# Shaping a minibinder against an NTF2 family protein

The starting design is a helical minibinder of 68 residues, modelled against loops and a short stretch of strand on a nuclear transport factor 2 (NTF2) family protein from a Gemmatimonadota bacterium. None of these binders has been made or tested; all structures and binding effects are predictions.

Target: MTRHAFTLALAIAATACVQAQPGVEAPSDELAPYLPTAEQKAEVTATLQLLFDALETGDEALLRSVTDPSVVMHFTETRDGITTFGSSTLDGLAERISSSEAPLIERFWDPIVVVDGSLATIWTPYDFYVGENFSHCGVDAANMMAGEEGWRIVALSWTRFQPPACELHPEGPPSM

Starting design: QEFEPMDEGNIWVYLQMLADGKEPTPEQEEIFQEAIQKLVDAGKAEELVEKVAKANPEAAEILKRILQ

Modelled complex:
Amino acid sequence: MTRHAFTLALAIAATACVQAQPGVEAPSDELAPYLPTAEQKAEVTATLQLLFDALETGDEALLRSVTDPSVVMHFTETRDGITTFGSSTLDGLAERISSSEAPLIERFWDPIVVVDGSLATIWTPYDFYVGENFSHCGVDAANMMAGEEGWRIVALSWTRFQPPACELHPEGPPSM
Amino acid sequence: QEFEPMDEGNIWVYLQMLADGKEPTPEQEEIFQEAIQKLVDAGKAEELVEKVAKANPEAAEILKRILQ
Repeated sequence: MTRHAFTLALAIAATACVQAQPGVEAPSDELAPYLPTAEQKAEVTATLQLLFDALETGDEALLRSVTDPSVVMHFTETRDGITTFGSSTLDGLAERISSSEAPLIERFWDPIVVVDGSLATIWTPYDFYVGENFSHCGVDAANMMAGEEGWRIVALSWTRFQPPACELHPEGPPSM
Repeated sequence: QEFEPMDEGNIWVYLQMLADGKEPTPEQEEIFQEAIQKLVDAGKAEELVEKVAKANPEAAEILKRILQ
């Protein structure tokens, strides 16, 4: 259902005279059961940070400690108005981080987290550097499941954009 | 030495940093200046100024000053 309050000049001008649109409710009331506690948000956020720590240090054991063996990873890349999509495997990522000559630096900020018991979803702006060089930015979206040893990532999807199509880190490039 | 997407990305990041009134470290300044030199050598400076101006006029003014 799309919200088009501005399109009264179109064929729906007559319907604007009828009544308030159903489904236009305050989203926060409907999300309240799923908002994380501070502890839950910190745990989910820390799990994502551990994934990025594994990228930076090339630590395969750490990578595997925060991911499920069946994790699925998909992305889109948009460049000059053309969008393509691809995927990665956990083993392929492990190979990349262990063979990279430069640290792979991924950062995120202002994450949105929702939780329902043993399921968490995180949605966050991110940027990515290869060593000291900017590579791309976009949004990371991950699903995590609670296990005996904490959260583990079962799905990771992201967009790859170039400025100005994505947000830049509010504090600027990483400190090296 | 070609002007690559990574070079443009570095320029965008450091222009925004400067537009926000933040000062690059000496190492960051070297990365920025190298990307700027590649931009100029590729003859793409006017194209990028126009692209930046559409998104961030203040950043575009900074870029124009750097290119003079």

Helix 1 supplies most of the interface. Binder M6 rests on target N133, while N10 hydrogen-bonds to N133 and the backbone of F134. Binder W12 covers target P163 and P164, and V13, Y14, Q16 and M17 lie across the nonpolar patch of target F134, L168 and P173. Around this center, binder K22 reaches from a loop to the backbone of target P170, I31 in helix 2 meets target E132, and A55 in helix 3 touches target P164.

Each candidate carries several swaps in the binder and is compared with the reference, the best design so far. Residue numbers above 68 always belong to the target.

## Helix 1 and its flanks

G9F+Q28W is expected to reduce affinity sharply. Binder G9 only grazes target F134 and Q162, and Q28 in helix 2 lies at the edge of P173 and P174. The candidate has no reliable pose, so it is only an inference that an aromatic ring lacks room at one or both sites.

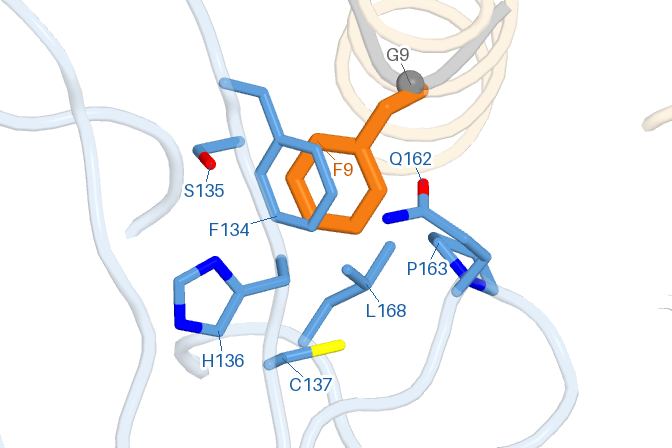
G9F overlaid on the reference pose near target F134 and Q162, with the old side chain gray, the new one orange and target residues blue. Dashes in these pictures mark polar contacts in a single prediction; only those that persist from model to model count as bonds in the text.

With N10W+K22R, predicted affinity falls steeply. Both original residues hydrogen-bond to the target backbone, and the candidate cannot be placed with confidence. A bulky indole plausibly fails to reproduce the short amide's fit against target N133 and F134.

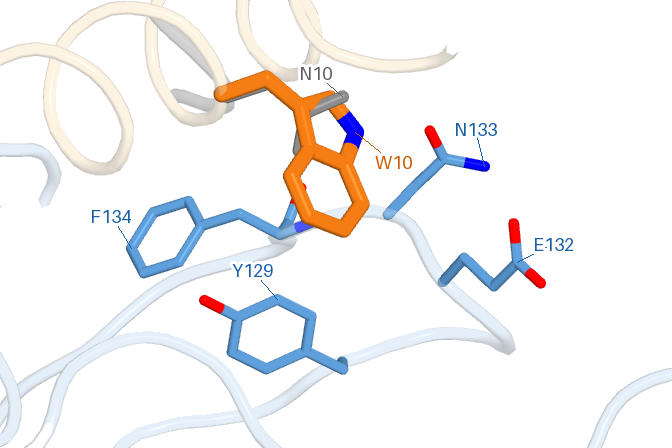
N10W overlaid on the reference pose beside target N133 and F134.

Y14T+E27L+I31N is strongly disfavored by the calculation. On helix 2, L27 packs against target E132, and N31 trades packing there for a hydrogen bond to N133. The shorter T14 loses target P173, and these gains may not repay the lost contact between tyrosine and proline.

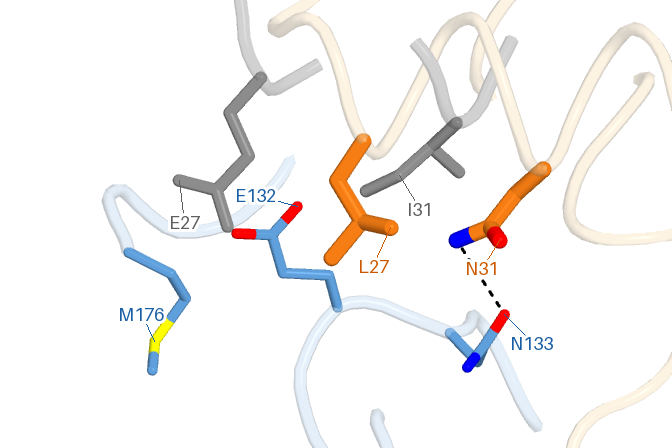
I31N and E27L with target E132, N133 and M176.

G9Y+K22H+I31Y is predicted to destabilize the complex greatly. No dependable pose emerges. A ring again replaces glycine beside target F134, although histidine might also fall short of the P170 backbone, or tyrosine fit poorly against E132.

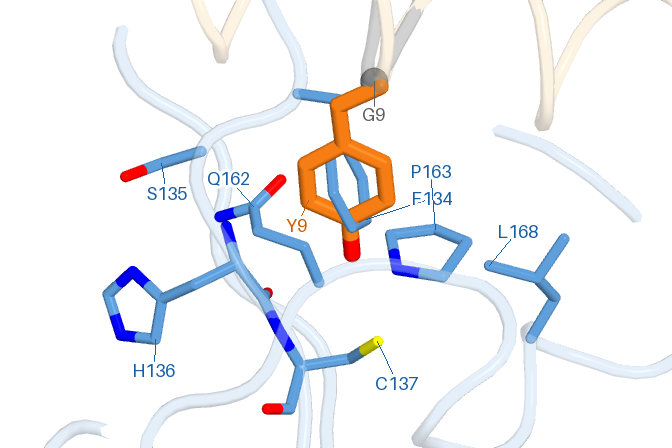
G9Y overlaid on the reference pose near target F134, Q162 and P163.

For N10F+M17F+Q28M, the calculation gives a large drop in affinity. Phenylalanine has no side-chain group to replace the hydrogen bonds of N10, and it is less adaptable than M17 against target P173. Either could matter, but the binding geometry is too uncertain to tell.

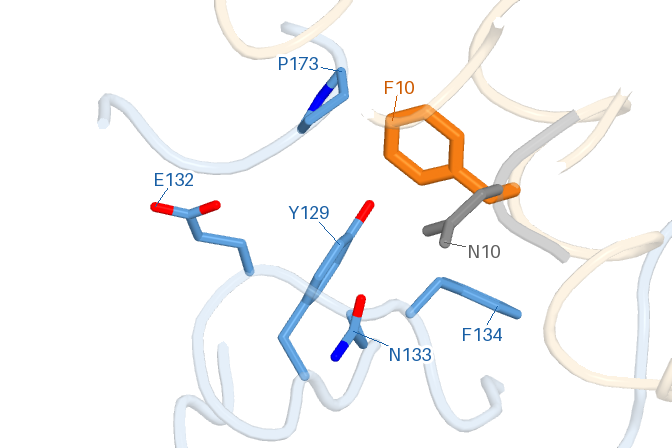
N10F with target Y129, N133 and F134.

Predicted affinity falls a long way with G9R+K22R. One arginine replaces the glycine next to target F134 and Q162, and the other replaces the lysine bonded to P170. Crowding at position 9 is a possible cause, with no trustworthy pose to confirm it.

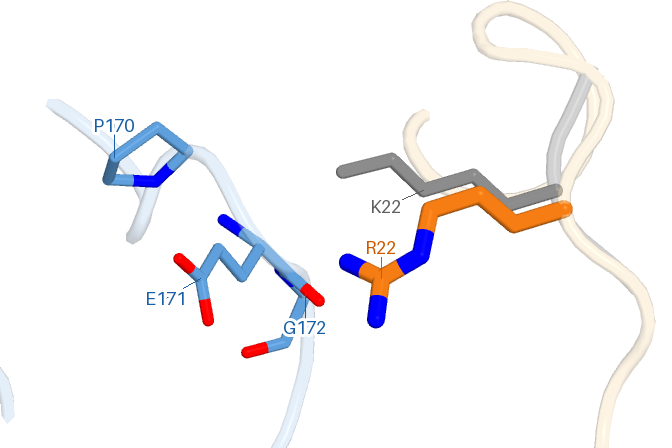
K22R overlaid on the reference pose beside target P170, E171 and G172.

M6Q+K22R+I31K is expected to reduce affinity, so the starting design remains the reference. Q6 still rests on target N133, R22 keeps the P170 bond and adds packing on E171, and K31 leaves E132 to hydrogen-bond with N133. The binder shifts, but these contacts do not explain the loss.

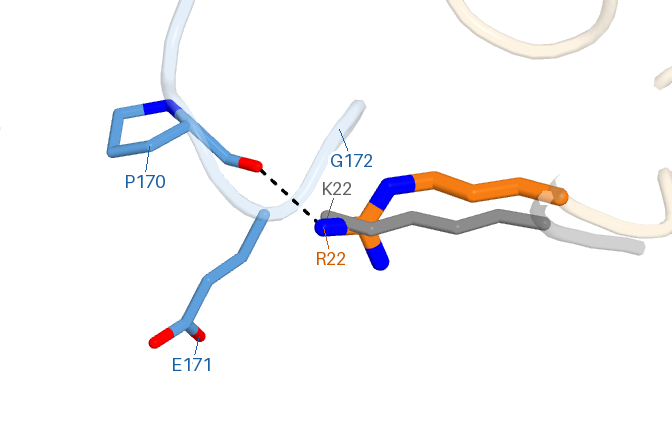
K22R with target P170, E171 and G172.

## The proline pair and L168

W12Y+A55V is predicted to stabilize the complex greatly and becomes the reference. Y12 keeps target P163 and P164 and also reaches L168, while V55 offers P164 a larger nonpolar side chain. Elsewhere, binder P5 gains target Q162 and I31 gains N133, though N10 loses its N133 bond and V13 loses P173. Better packing around the prolines is a reasonable explanation, but neither swap is tested alone.

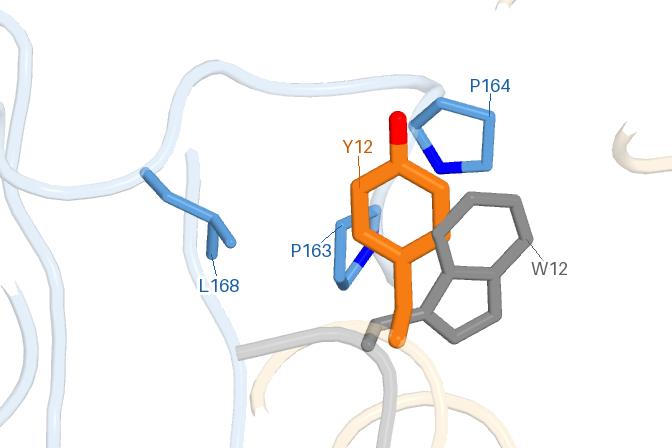
W12Y against target P163, P164 and L168.

The calculation strongly disfavors Y12W+K22R+Q28A. W12 gives up target L168, and binder K51 loses a salt bridge to D80. Yet R22 keeps the backbone bond that lysine now makes to target E171 and adds one to P173, the backbone of A28 bonds to E132, and further contacts appear elsewhere. A richer set of contacts evidently need not mean higher predicted affinity.

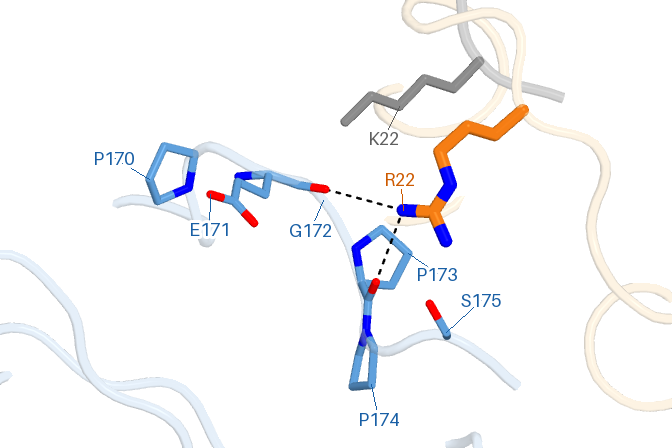
K22R along the target loop from P170 to S175.

Y12W+Q16E+V55A lowers predicted affinity substantially. It amounts to the starting design with glutamate at position 16. W12 gains a bond to the backbone of target P163 but loses L168, A55 still touches P164, and E16 still lies on L168. The cost may come from thinner packing at position 55, a charge beside leucine, or both.

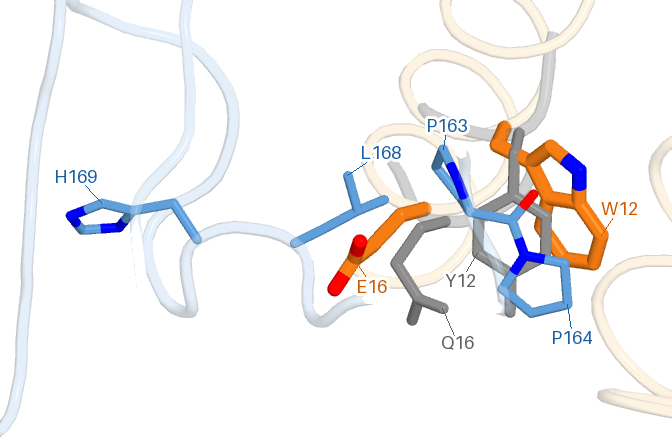
Y12W and Q16E with target P163, P164, L168 and H169.

Y12R+Q16R is predicted to destabilize the complex severely, and the candidate has no well-defined pose. The replaced residues cover target P163, P164 and L168, whose hydrocarbon surfaces probably offer little to two charged side chains.

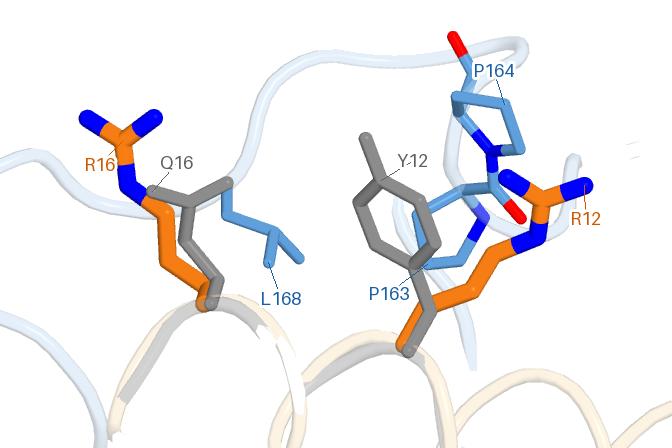
Y12R and Q16R overlaid on the reference pose at target P163, P164 and L168.

## Around target E132 and F134

Predicted affinity rises with E27S+F32Y, which becomes the reference. Binder E27 sits close to the like charge of target E132, whereas S27 hydrogen-bonds to it, plausibly turning repulsion into attraction. Y32 brushes target P173, where F32 has no steady contact. The backbone of G9 also bonds to target Q162 and V13 regains P173, so the benefit may be shared.

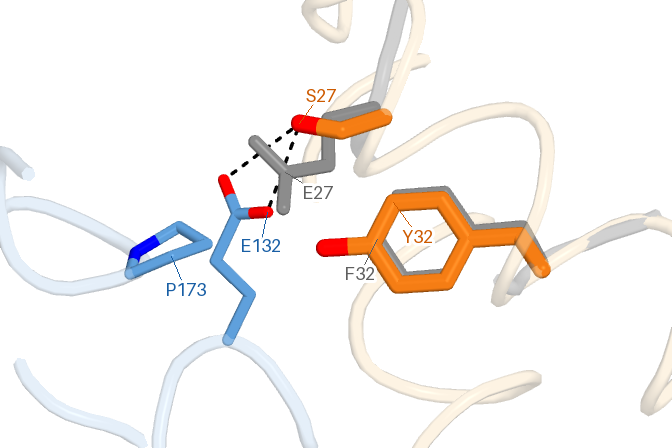
E27S and F32Y with target E132 and P173.

G9V+Y12D+I31H is heavily disfavored by the calculation, which finds no reliable placement. Valine adds a branch where G9 approaches target Q162, aspartate removes the ring covering the prolines, and histidine alters the packing on E132 and N133. Any of these could contribute.

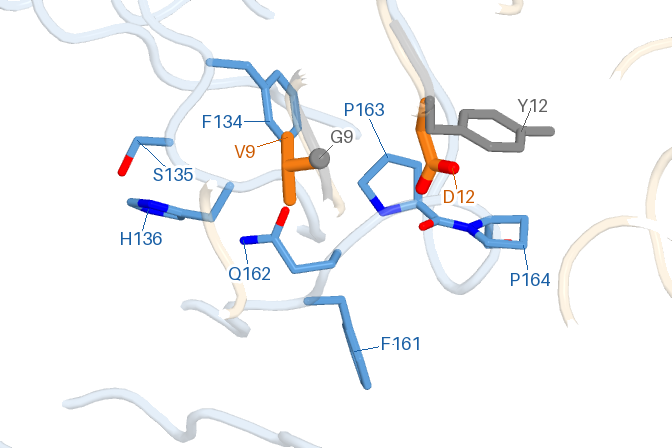
G9V and Y12D overlaid on the reference pose near target F134, Q162, P163 and P164.

A large fall in predicted affinity follows N10I+V13F. Isoleucine cannot make asparagine's side-chain bond to the backbone of target F134, and phenylalanine may overfill the space V13 occupies among F134, L168 and P173. The pose is uncertain, so both explanations are tentative.

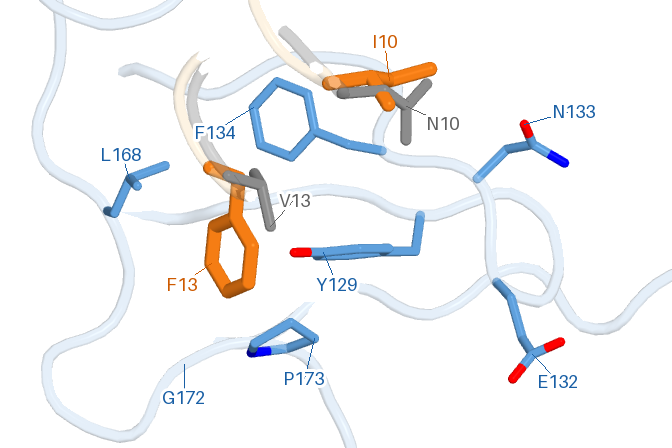
V13F and N10I overlaid on the reference pose among target F134, L168 and P173.

## Across the center and rim

M6N+Y12W+Y32F is expected to enhance affinity and is carried forward as the reference. N6 rests on target S135, as M6 does by this stage. W12 keeps the proline pair but loses L168, and F32 withdraws from P173. Binder Q16 gains a bond to the backbone of target H169, while G9 loses its bond to Q162. A small polar residue may suit S135, but the contacts single out no cause. Tryptophan at position 12 is evidently acceptable in this setting.

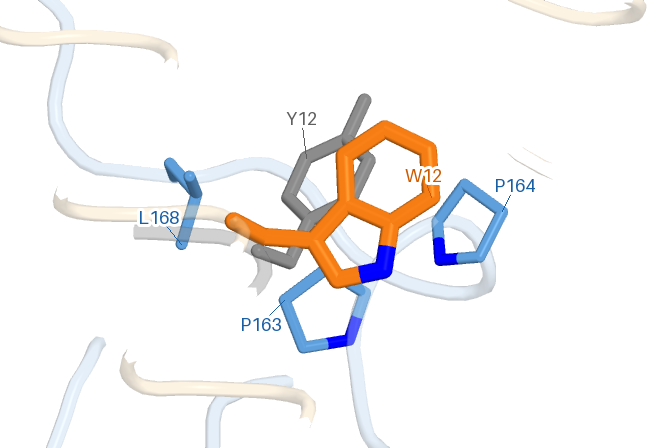
Y12W against target P163, P164 and L168.

With K22N+Q28K, predicted affinity falls. K28 packs against target P173 and bonds to the backbone of P174, but N22 loses the E171 bond, perhaps because it is too short. The binder also shifts, bringing its F3 against target R96, L104 and F128 and taking P5 off Q162.

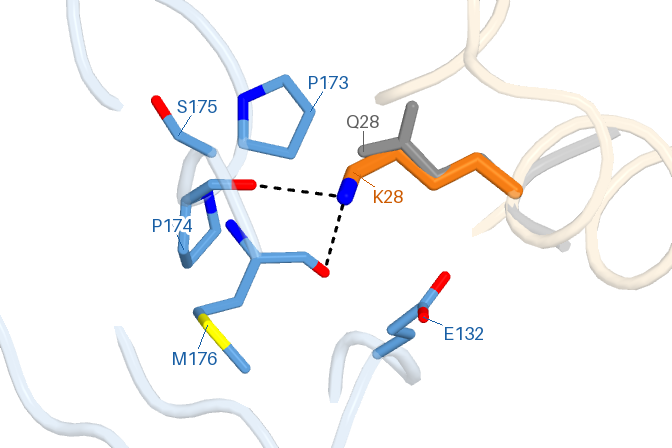
Q28K with target E132, P173 and P174.

G9S+N10I+S27N is expected to reduce affinity greatly. S9 fits against target F134 and P163 and bonds to Q162, and N27 preserves the E132 bond. I10, however, loses the backbone bond to F134 and scarcely reaches that residue. Although Y14 gains target P173, binder P5 and N6 lose their packing and Q16 its H169 bond, suggesting that helix 1 is less well seated.

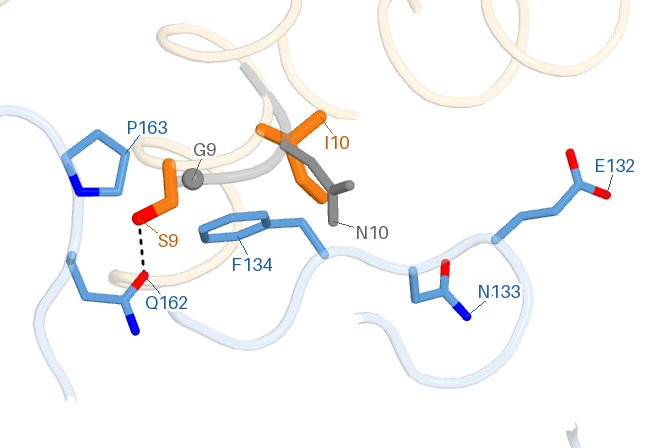
G9S and N10I with target N133, F134, Q162 and P163.

The calculation strongly disfavors G9I+W12M+M17I and yields no convincing pose. The swaps add bulk beside target F134, remove the ring over P163 and P164, and put a branched side chain at P173. All the new residues are hydrophobic, which suggests that shape matters here as well as nonpolar character.

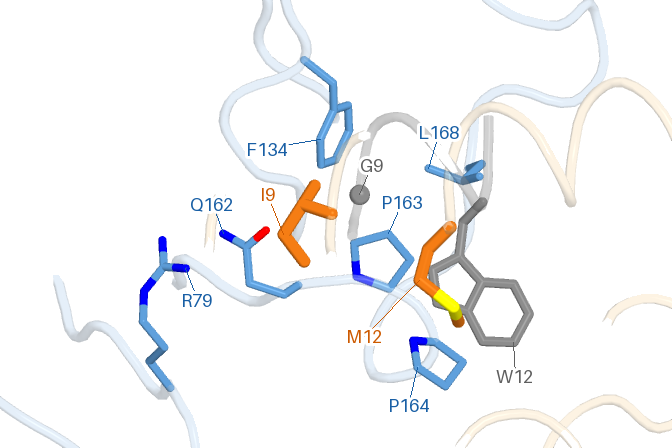
G9I and W12M overlaid on the reference pose near target F134, P163, P164 and L168.

## The interface as a whole

The best design overall is the reference produced by M6N+Y12W+Y32F. Positions 12 and 32 have returned to their original residues, so it differs from the start by M6N+E27S+A55V. Its predicted affinity is far higher than that of the starting design, and its interface is modelled with confidence.

Final design: QEFEPNDEGNIWVYLQMLADGKEPTPSQEEIFQEAIQKLVDAGKAEELVEKVAKVNPEAAEILKRILQ

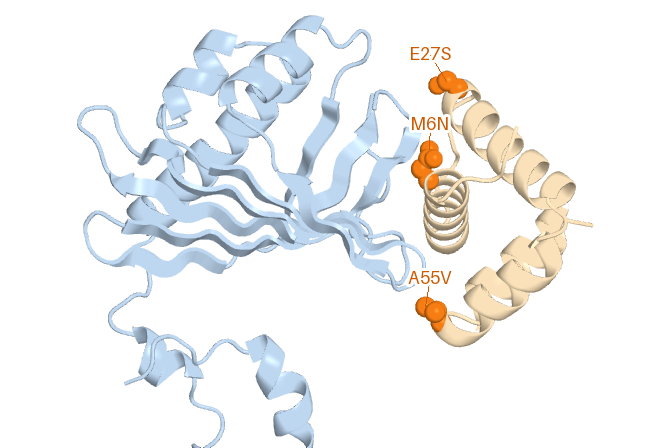
The final complex, with the target pale blue, the binder pale orange and the side chains changed by M6N+E27S+A55V as orange spheres.

The predictions favor a binder whose first helix carries the interface. They prefer glycine at position 9, asparagine at 10 to bond with the backbone of target F134, and tryptophan or tyrosine at 12 over P163 and P164. Compact V13 sits among target F134, L168 and P173, flexible M17 covers P173, and neutral Q16 both packs against L168 and bonds to the H169 backbone.

At the rim, the favored combination has P5 on target Q162, a small polar N6 on S135, and a long K22 reaching the E171 backbone. An uncharged hydrogen-bond donor, S27, faces target E132, while nonpolar I31 rests on E132 and N133, and V55 on P164.

The predictions argue against bulk at positions 9 and 13, hydrophobic replacements for N10, nonaromatic residues at 12, charge at 16, and an acidic residue facing target E132. Because the swaps come in groups, these preferences are inferred from combinations, and they are best supported where the pattern recurs, at binder positions 9, 10 and 12.